Binder substitutions at the surface of a bacterial LPD11 domain-containing protein

The target is an LPD11 domain-containing protein from bacteria, or possibly one domain of it: MLTKKQNIELGRFALDIESHDEQFKYMLLNRLQTDCKYYLGYGNGNERRLWGETVEMHIEYMYIIYDSLKIKPEWLTEQQIKVYSDLMLQIKNDKNF

The starting minibinder is: MKGYKFSKKEQAEYIKSLLEEALEEDNPEKGIKLIFYAIMFLPLILEDNKDPEVKKLKKEIYELLIKAFKKFGLSEEEQKKFLKIIYKIN

Computed backbone of the complex, before any changes:
């Protein structure tokens, strides 16, 4: 569940991302995916290593970038982002409860 | 599904260009933002890479980063804050 401050930040990010070229968007999305792979693997669920600072914010950043792309990347689908979200949240919830 | 996948060389060249732009930028706020973006992308190219062009680009990027920190007068604490982004991937 996102706080009011987090929702304001996501709104700011969505506007900011539109000011950048396509290469910026692809490279950032690639970086965020790399963070997900680390979190699920060697990162052992360490949320502090995520660019987005929390799993929830990290995934929201990925959706925002993905939705802003005119041509979706061949190396990442919206369904894969959902899979990252489900797996990462499961690990986070298991650790907290 | 379609889209661009950039090579390590292309990623390194983009990062280098951000730092070169920062070194040309007179507005400190814009220059520091360019440095932030360059650091944000560094994890994409940190992996050991056999391509000597990528190795050369990585060395050039680190040298440019040092110059950019000096140009904008970033303290050691500010530099550590920016470089912390890199360590999030280790």
């Amino acid at each position: 569940m996102l706080t009011k401050k987090q929702n304001i930040e996501l709104g700011r990010f969505a506007l900011d991302i539109e000011s950048h070229d396509e290469q910026f968007k692809y490279m950032l999305l690639n970086r965020l995916q790399t963070d997900c792979k680390y979190y699920l693997g060697y990162g052992n669920g360490n949320e502090r290593r995520l660019w987005g600072e929390t799993v929830e914010m990290h995934i929201e950043y990925m959706y925002i970038i993905y939705d802003s792309l005119k041509i979706k990347p061949e190396w990442l689908t919206e369904q894969q982002i959902k899979v990252y979200s489900d797996l990462m949240l499961q690990i986070k919830n298991d650790k907290n409860f | 599904m379609k889209g661009y996948k950039f090579s390590k060389k292309e990623q390194a060249e983009y990062i280098k260009s951000l730092l070169e732009e920062a070194l040309e930028e007179d507005n400190p706020e814009k220059g520091i933002k360019l440095i932030f973006y360059a650091i944000m992308f560094l994890p994409l190219i940190l992996e050991d890479n056999k391509d000597p062009e990528v190795k050369k680009l990585k060395k050039e990027i680190y040298e440019l980063l040092i110059k950019a920190f000096k140009k904008f007068g970033l303290s050691e604490e500010e530099q550590k804050k920016f470089l912390k982004i890199i360590y999030k991937i280790n």

Every structure and effect on binding described here comes from computation, not experiment.

1. What happens when binder glutamine 11, in helix 1, and terminal asparagine 90 both become tyrosine? The modelled interface deteriorates sharply, so the starting binder remains the reference, the best design so far. Tyr11 keeps glutamine's contact with target Met27 and adds a hydrogen bond to target Asn30. However, Tyr90 gives up a faint contact with target Tyr38 and Arg49, and binder Met40 leaves target Phe24. A new hydrogen bond need not improve the whole interface.

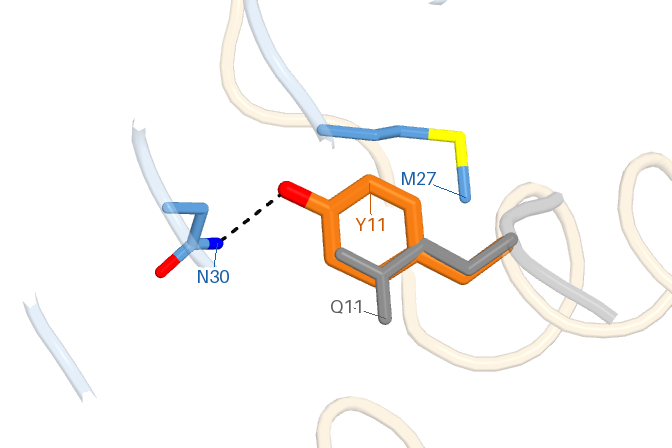
Glutamine 11 to tyrosine beside target Met27 and Asn30, with the old side chain gray, the new one orange and target residues blue. Only one of the repeated predictions is pictured each time, with dashes for its possible hydrogen bonds; the discussion ignores those that don't recur across predictions.

2. How does the binder fare with phenylalanine 6 to tyrosine, in the opening loop, and phenylalanine 41 to asparagine, in helix 2? The predicted effect is strongly negative, and neither is kept. Phe6 lay against target Gln23 and Tyr26, and Phe41 against target Phe24, Met27 and Leu28. The variant cannot be placed reliably, but polar asparagine seems a poor match for that greasy patch.

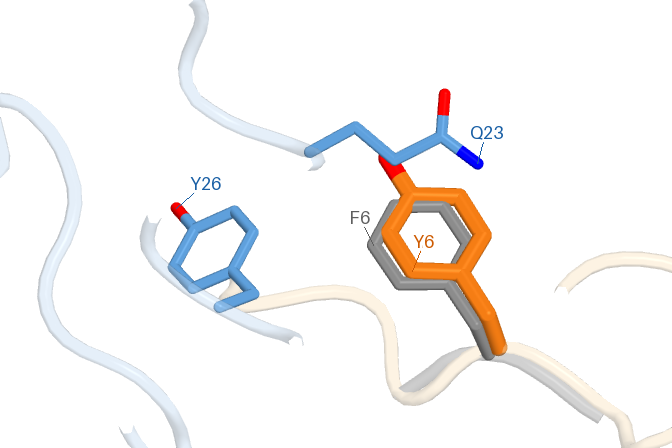
Phenylalanine 6 to tyrosine, with target Gln23 and Tyr26.

3. What about tyrosine 4 to lysine and isoleucine 89 to glycine, in loops at opposite ends of the binder? The modelled interface improves, and this design becomes the reference. Tyr4 rested on target Tyr26 and made a backbone hydrogen bond with target Trp75, whereas Lys4 only grazes them. Gly89 drops isoleucine's contact with target Asp35, while binder Lys2 gains one with target Glu74. These contacts hardly explain the gain, though the loops may settle better.

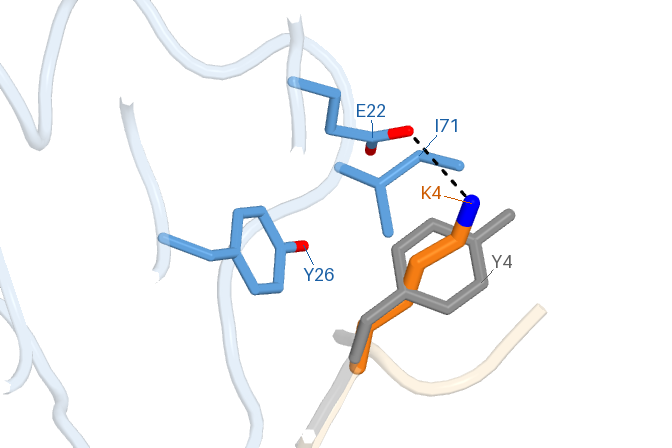
Tyrosine 4 to lysine, with target Glu22, Tyr26 and Ile71.

4. Can helix 1 take glutamate 10 to lysine while helix 2 takes leucine 44 to tyrosine? The pair is predicted to be very damaging and is discarded. Binder Glu10 only brushed target Gln23, but Leu44 nestled against target Met27, Asn30 and Arg31. No dependable arrangement emerges; tyrosine may be too bulky there, although the charge reversal could also matter.

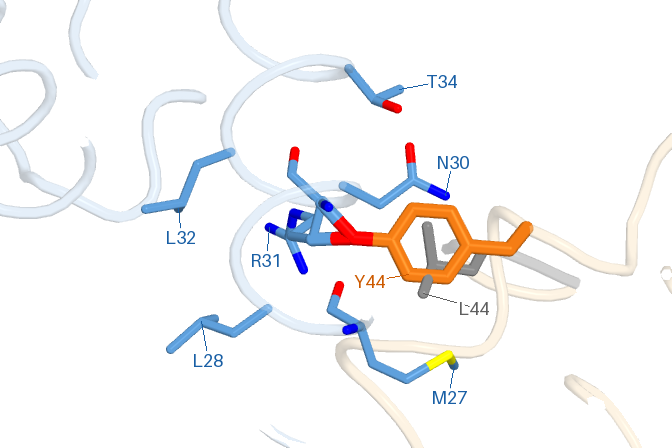
Leucine 44 to tyrosine, with target Met27, Asn30, Arg31 and their neighbours.

5. What follows from glycine 3 to asparagine in the opening loop and tyrosine 14 to phenylalanine in helix 1? The modelled interaction gets much weaker, and the reference stands. Asn3 turns glycine's loose contacts into backbone hydrogen bonds with target Glu74 and Trp75. Phe14 still covers target Gln23, Phe24 and Met27, but lacks the hydroxyl that bonded to target Asp21 in the reference. That loss may matter, as may binder Lys2 leaving Glu74 and binder Phe6 shifting from Gln23 to Met27.

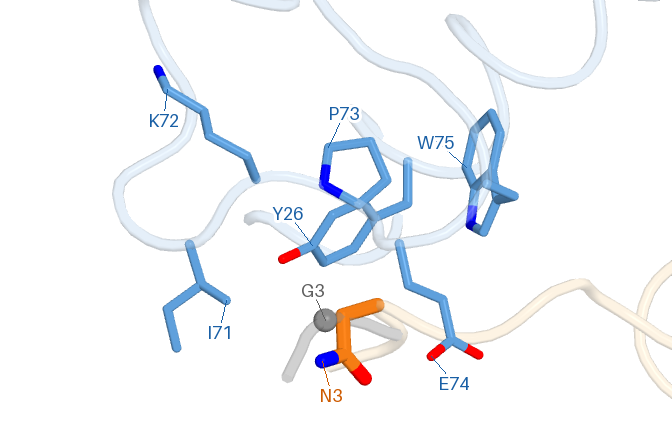
Glycine 3 to asparagine, with target Tyr26 and the stretch from Ile71 to Trp75.

6. Suppose binder phenylalanine 6 goes to asparagine and phenylalanine 41 to leucine: what then? The predicted effect is negative, so both phenylalanines stay. Asn6 merely skims target Gln23 and Tyr26, where the ring sat firmly. Leu41 still reaches target Phe24, Met27 and Leu28, but binder Lys2 and Met40 lose target Glu74 and Phe24, respectively. Smaller side chains probably cover this surface less fully.

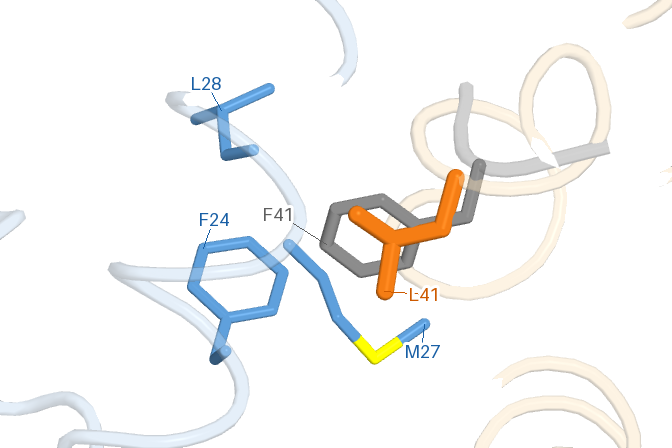
Phenylalanine 41 to leucine, with target Phe24, Met27 and Leu28.

7. How do tyrosine 37 to methionine, in helix 2, and isoleucine 85 to glutamine, in helix 4, work together? The modelled interface deteriorates, and the pair is set aside. Met37 lies against target His20 and Phe24 as tyrosine did, but loses the hydrogen bond to His20. Gln85 finds no lasting partner, where isoleucine grazed target Arg31. The missing tyrosine is a plausible cause.

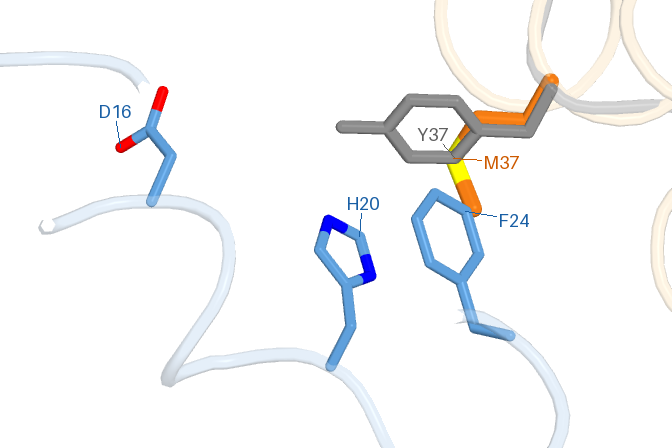
Tyrosine 37 to methionine, with target Asp16, His20 and Phe24.

8. What comes of binder lysine 4 to glutamate with glutamine 11 to glycine? This is predicted to be highly damaging, leaving the reference unchanged. Unlike lysine, Glu4 makes a backbone hydrogen bond with target Trp75, as binder Gly3 now does. Gly11, however, keeps little hold on target Met27, and glycine tends to loosen helices. Binder Tyr14 also loses its bond to target Asp21, and binder Lys2 leaves target Glu74.

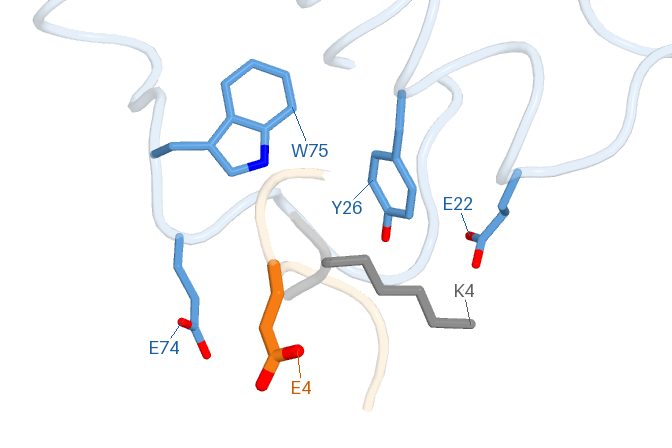
Lysine 4 to glutamate, with target Glu22, Tyr26, Glu74 and Trp75.

9. And binder tyrosine 14 to tryptophan, with glycine 89 to serine in the closing loop? The modelled interaction gets far weaker, and neither carries forward. Gly89 had no regular partner, whereas Tyr14 combined packing with a hydrogen bond to target Asp21. The variant's placement is uncertain, but the larger ring may not reproduce that fit.

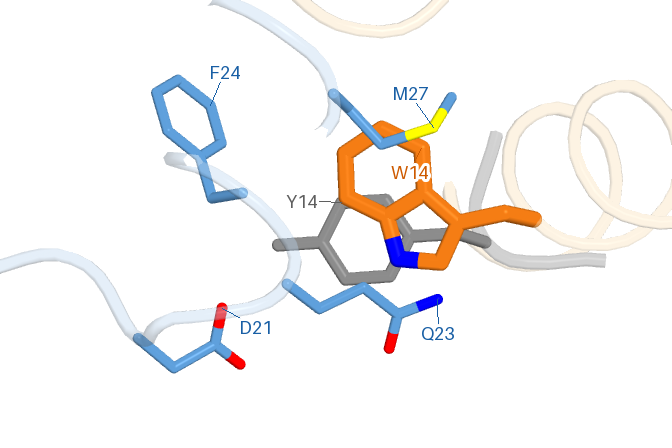
Tyrosine 14 to tryptophan, with target Asp21, Gln23, Phe24 and Met27.

10. How does the binder respond to phenylalanine 6 to leucine and glutamate 10 to isoleucine? The predicted effect is heavily negative, so the reference holds. Leu6 touches target Met27 instead of Gln23 and Tyr26, while Ile10, like glutamate, only brushes Gln23. Binder Tyr14 loses both its bond to target Asp21 and its packing with target Phe24, suggesting that the disturbance spreads along helix 1.

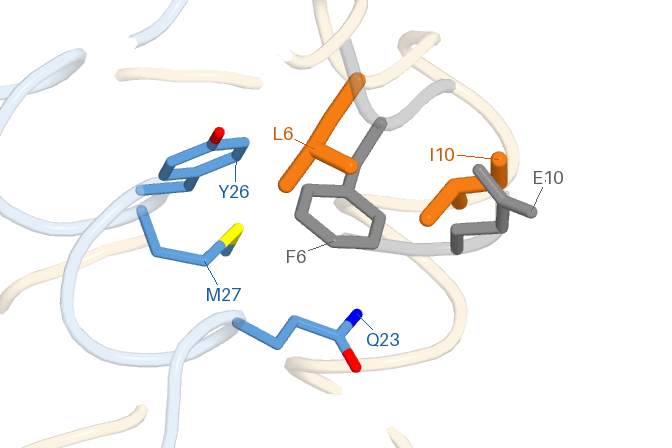
Phenylalanine 6 to leucine and glutamate 10 to isoleucine, with target Gln23, Tyr26 and Met27.

11. What if binder tyrosine 14 becomes histidine and tyrosine 37 becomes alanine? The modelled interface deteriorates greatly, and both tyrosines are retained. They had each packed against target Phe24, while bonding to target Asp21 and His20, respectively. No trustworthy complex results, perhaps because histidine has a shorter reach and alanine removes the ring altogether.

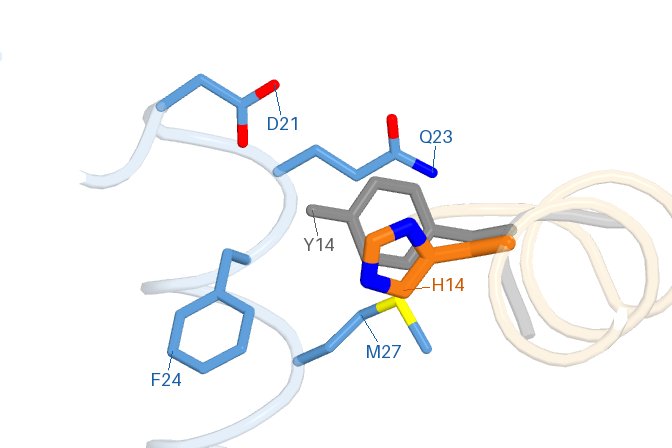
Tyrosine 14 to histidine, with target Asp21, Gln23, Phe24 and Met27.

12. Where does lysine 2 to arginine, in the opening loop, lead alongside phenylalanine 41 to valine? The modelled interaction gets weaker, and the design is dropped. Arg2 keeps the positive charge but has only a faint version of lysine's contact with target Glu74. Val41 still meets target Phe24, Met27 and Leu28, though presumably with less surface than the ring.

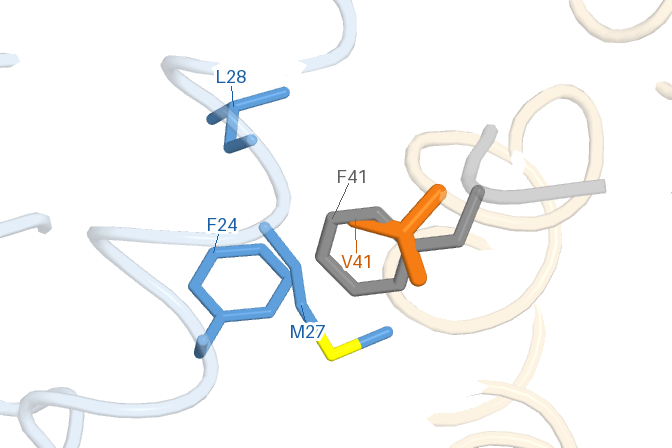
Phenylalanine 41 to valine, with target Phe24, Met27 and Leu28.

13. What do binder glutamine 11 to isoleucine and phenylalanine 41 to tyrosine bring? They are predicted to be severely damaging and are not adopted. Both original residues contacted target Met27, and the variant has no well-defined position. Tyrosine may push a hydroxyl into the nonpolar patch, but isoleucine's share is unknown.

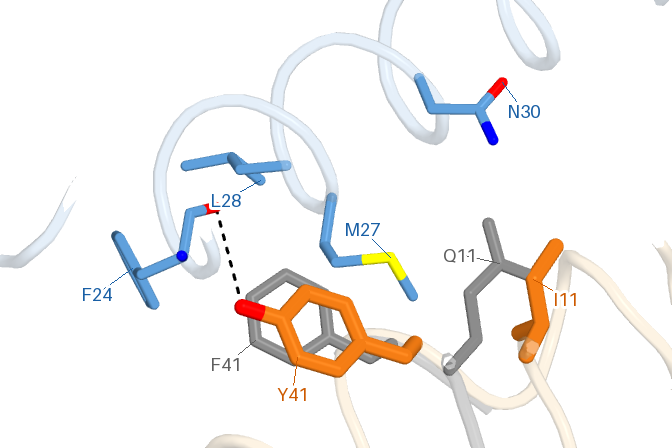
Phenylalanine 41 to tyrosine and glutamine 11 to isoleucine, with target Phe24, Met27, Leu28 and Asn30.

14. How does helix 2 fare with tyrosine 37 to methionine and methionine 40 to valine? The predicted effect is strongly negative, and the reference is unchanged. Met37 keeps target Phe24 but loses His20. Val40 retains the backbone hydrogen bond with target Arg31, yet gives up methionine's packing against target Phe24, Leu28 and Trp51. Changing both neighbours at once may leave too little support.

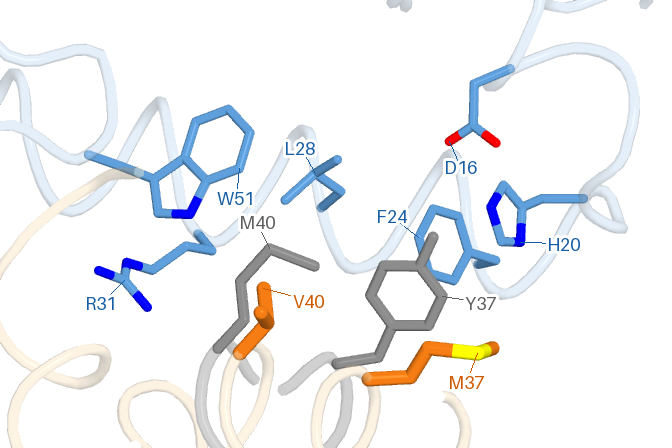
Methionine 40 to valine and tyrosine 37 to methionine, with target Asp16, His20, Phe24, Leu28, Arg31 and Trp51.

15. What results from binder tyrosine 14 to threonine plus phenylalanine 41 to tyrosine? The modelled interface deteriorates badly, so neither is kept. Both original rings lay on target Phe24 and Met27. The new geometry is unreliable, but threonine's hydroxyl probably sits too near the backbone to reach target Asp21, and Tyr41 again adds polarity to a greasy site.

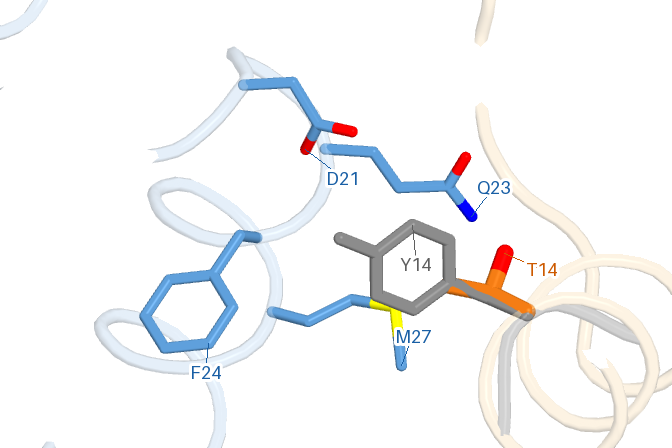
Tyrosine 14 to threonine, laid onto the earlier design's pose, with target Asp21, Gln23, Phe24 and Met27.

16. What about binder tyrosine 14 to valine with lysine 88 to isoleucine, in the closing loop? The modelled interaction gets much weaker, and the reference remains. There, Lys88 forms a salt bridge with target Asp35 and backbone hydrogen bonds with target Tyr38 and Arg49. The variant cannot be positioned with confidence, but isoleucine cannot form a salt bridge, and valine lacks tyrosine's ring and hydroxyl.

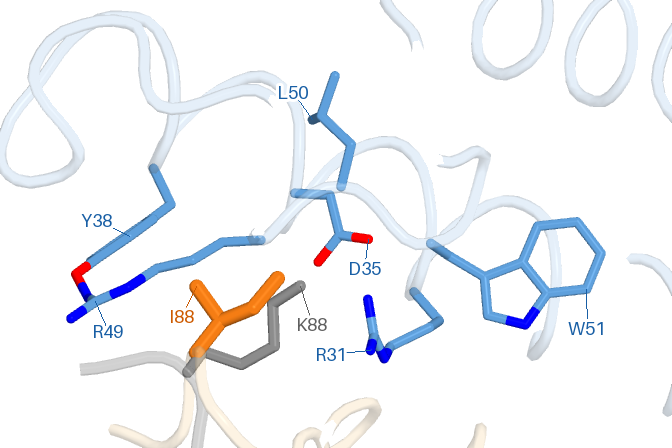
Lysine 88 to isoleucine, with target Arg31, Asp35, Tyr38, Arg49, Leu50 and Trp51.

17. Do binder phenylalanine 41 to asparagine and lysine 88 to glutamine suit this surface? The pair is predicted to be very damaging and goes no further. Again no convincing complex appears. Glutamine lacks the charge that paired with target Asp35, and asparagine probably covers target Phe24, Met27 and Leu28 poorly.

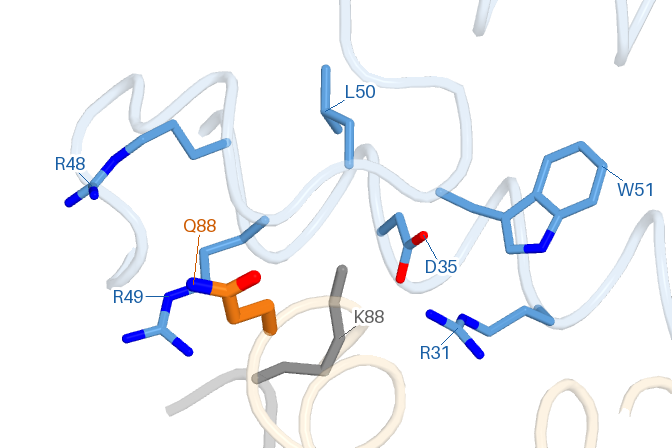
Lysine 88 to glutamine, laid onto the earlier design's pose, with target Arg31, Asp35 and Arg48 through Trp51.

18. What happens when binder methionine 40 to valine meets isoleucine 85 to glutamine? The combination is predicted to be advantageous and becomes the reference. Val40 gives up target Phe24 and Leu28 but keeps Trp51 and the backbone bond with Arg31. Where isoleucine only grazed Arg31, Gln85 makes a backbone hydrogen bond with it and also bonds to Trp51. Binder Lys33 gains a salt bridge with target Asp16 and binder Lys88 a backbone bond with Arg31, although binder Tyr37 leaves target His20. Both substitutions previously accompanied Met37, which suggests that losing Tyr37 was costly, or that the shorter valine makes room for glutamine.

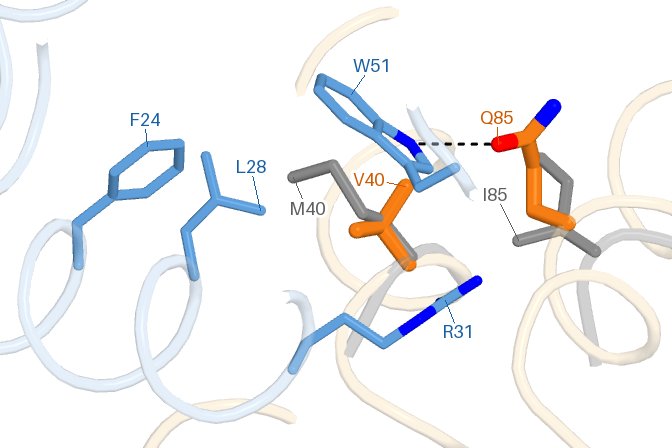
Methionine 40 to valine and isoleucine 85 to glutamine, with target Phe24, Leu28, Arg31 and Trp51.

19. What do methionine 1 to glutamate and asparagine 90 to glutamine do at the binder's tips? The modelled interaction gets stronger, and both are kept. Glu1 settles against target Ile71, which methionine only brushed. Gln90 turns asparagine's faint contacts with target Tyr38 and Arg49 into backbone hydrogen bonds. Either end, or both, may be better anchored.

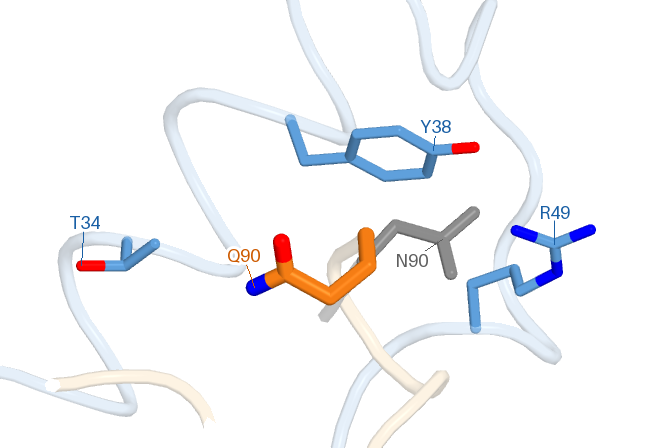
Asparagine 90 to glutamine, with target Thr34, Tyr38 and Arg49.

The best design carries Glu1, Lys4, Val40, Gln85, Gly89 and Gln90, and its confidently modelled interface is predicted to be far better than the starting one: EKGKKFSKKEQAEYIKSLLEEALEEDNPEKGIKLIFYAIVFLPLILEDNKDPEVKKLKKEIYELLIKAFKKFGLSEEEQKKFLKQIYKGQ

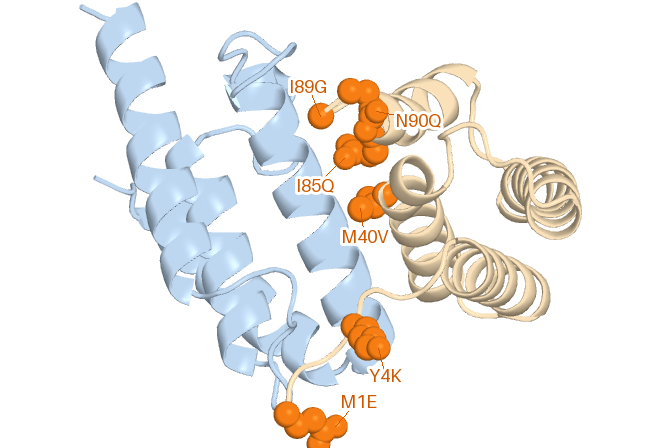
The final complex, with the target pale blue, the binder pale orange and side chains differing from the start as orange spheres.

The predictions favor a largely aromatic core over target Phe24, Met27 and Leu28. Binder Phe41 covers this patch, Tyr14 borders it while bonding to target Asp21, and Tyr37 meets Phe24 while bonding to target Asp16 in the final model. Binder Phe6 rests on target Gln23 and Tyr26, with Gln11 and Leu44 flanking Met27.

Around that core, they favor polar partners and backbone hydrogen bonds. Binder Gln85, alongside compact Val40, engages target Arg31 and Trp51. Binder Lys33 and Lys88 end up paired with target Asp16 and Glu53, while the opening loop follows target Ile71 to Trp75 and the closing loop meets target Tyr38 and Arg49.

They disfavor replacing binder Tyr14 or Tyr37, shrinking Phe6 or Phe41, adding polarity at 41, enlarging Leu44 and removing the charge at 88. Because every substitution came with a partner, these preferences remain inferences, best supported at positions 14 and 41.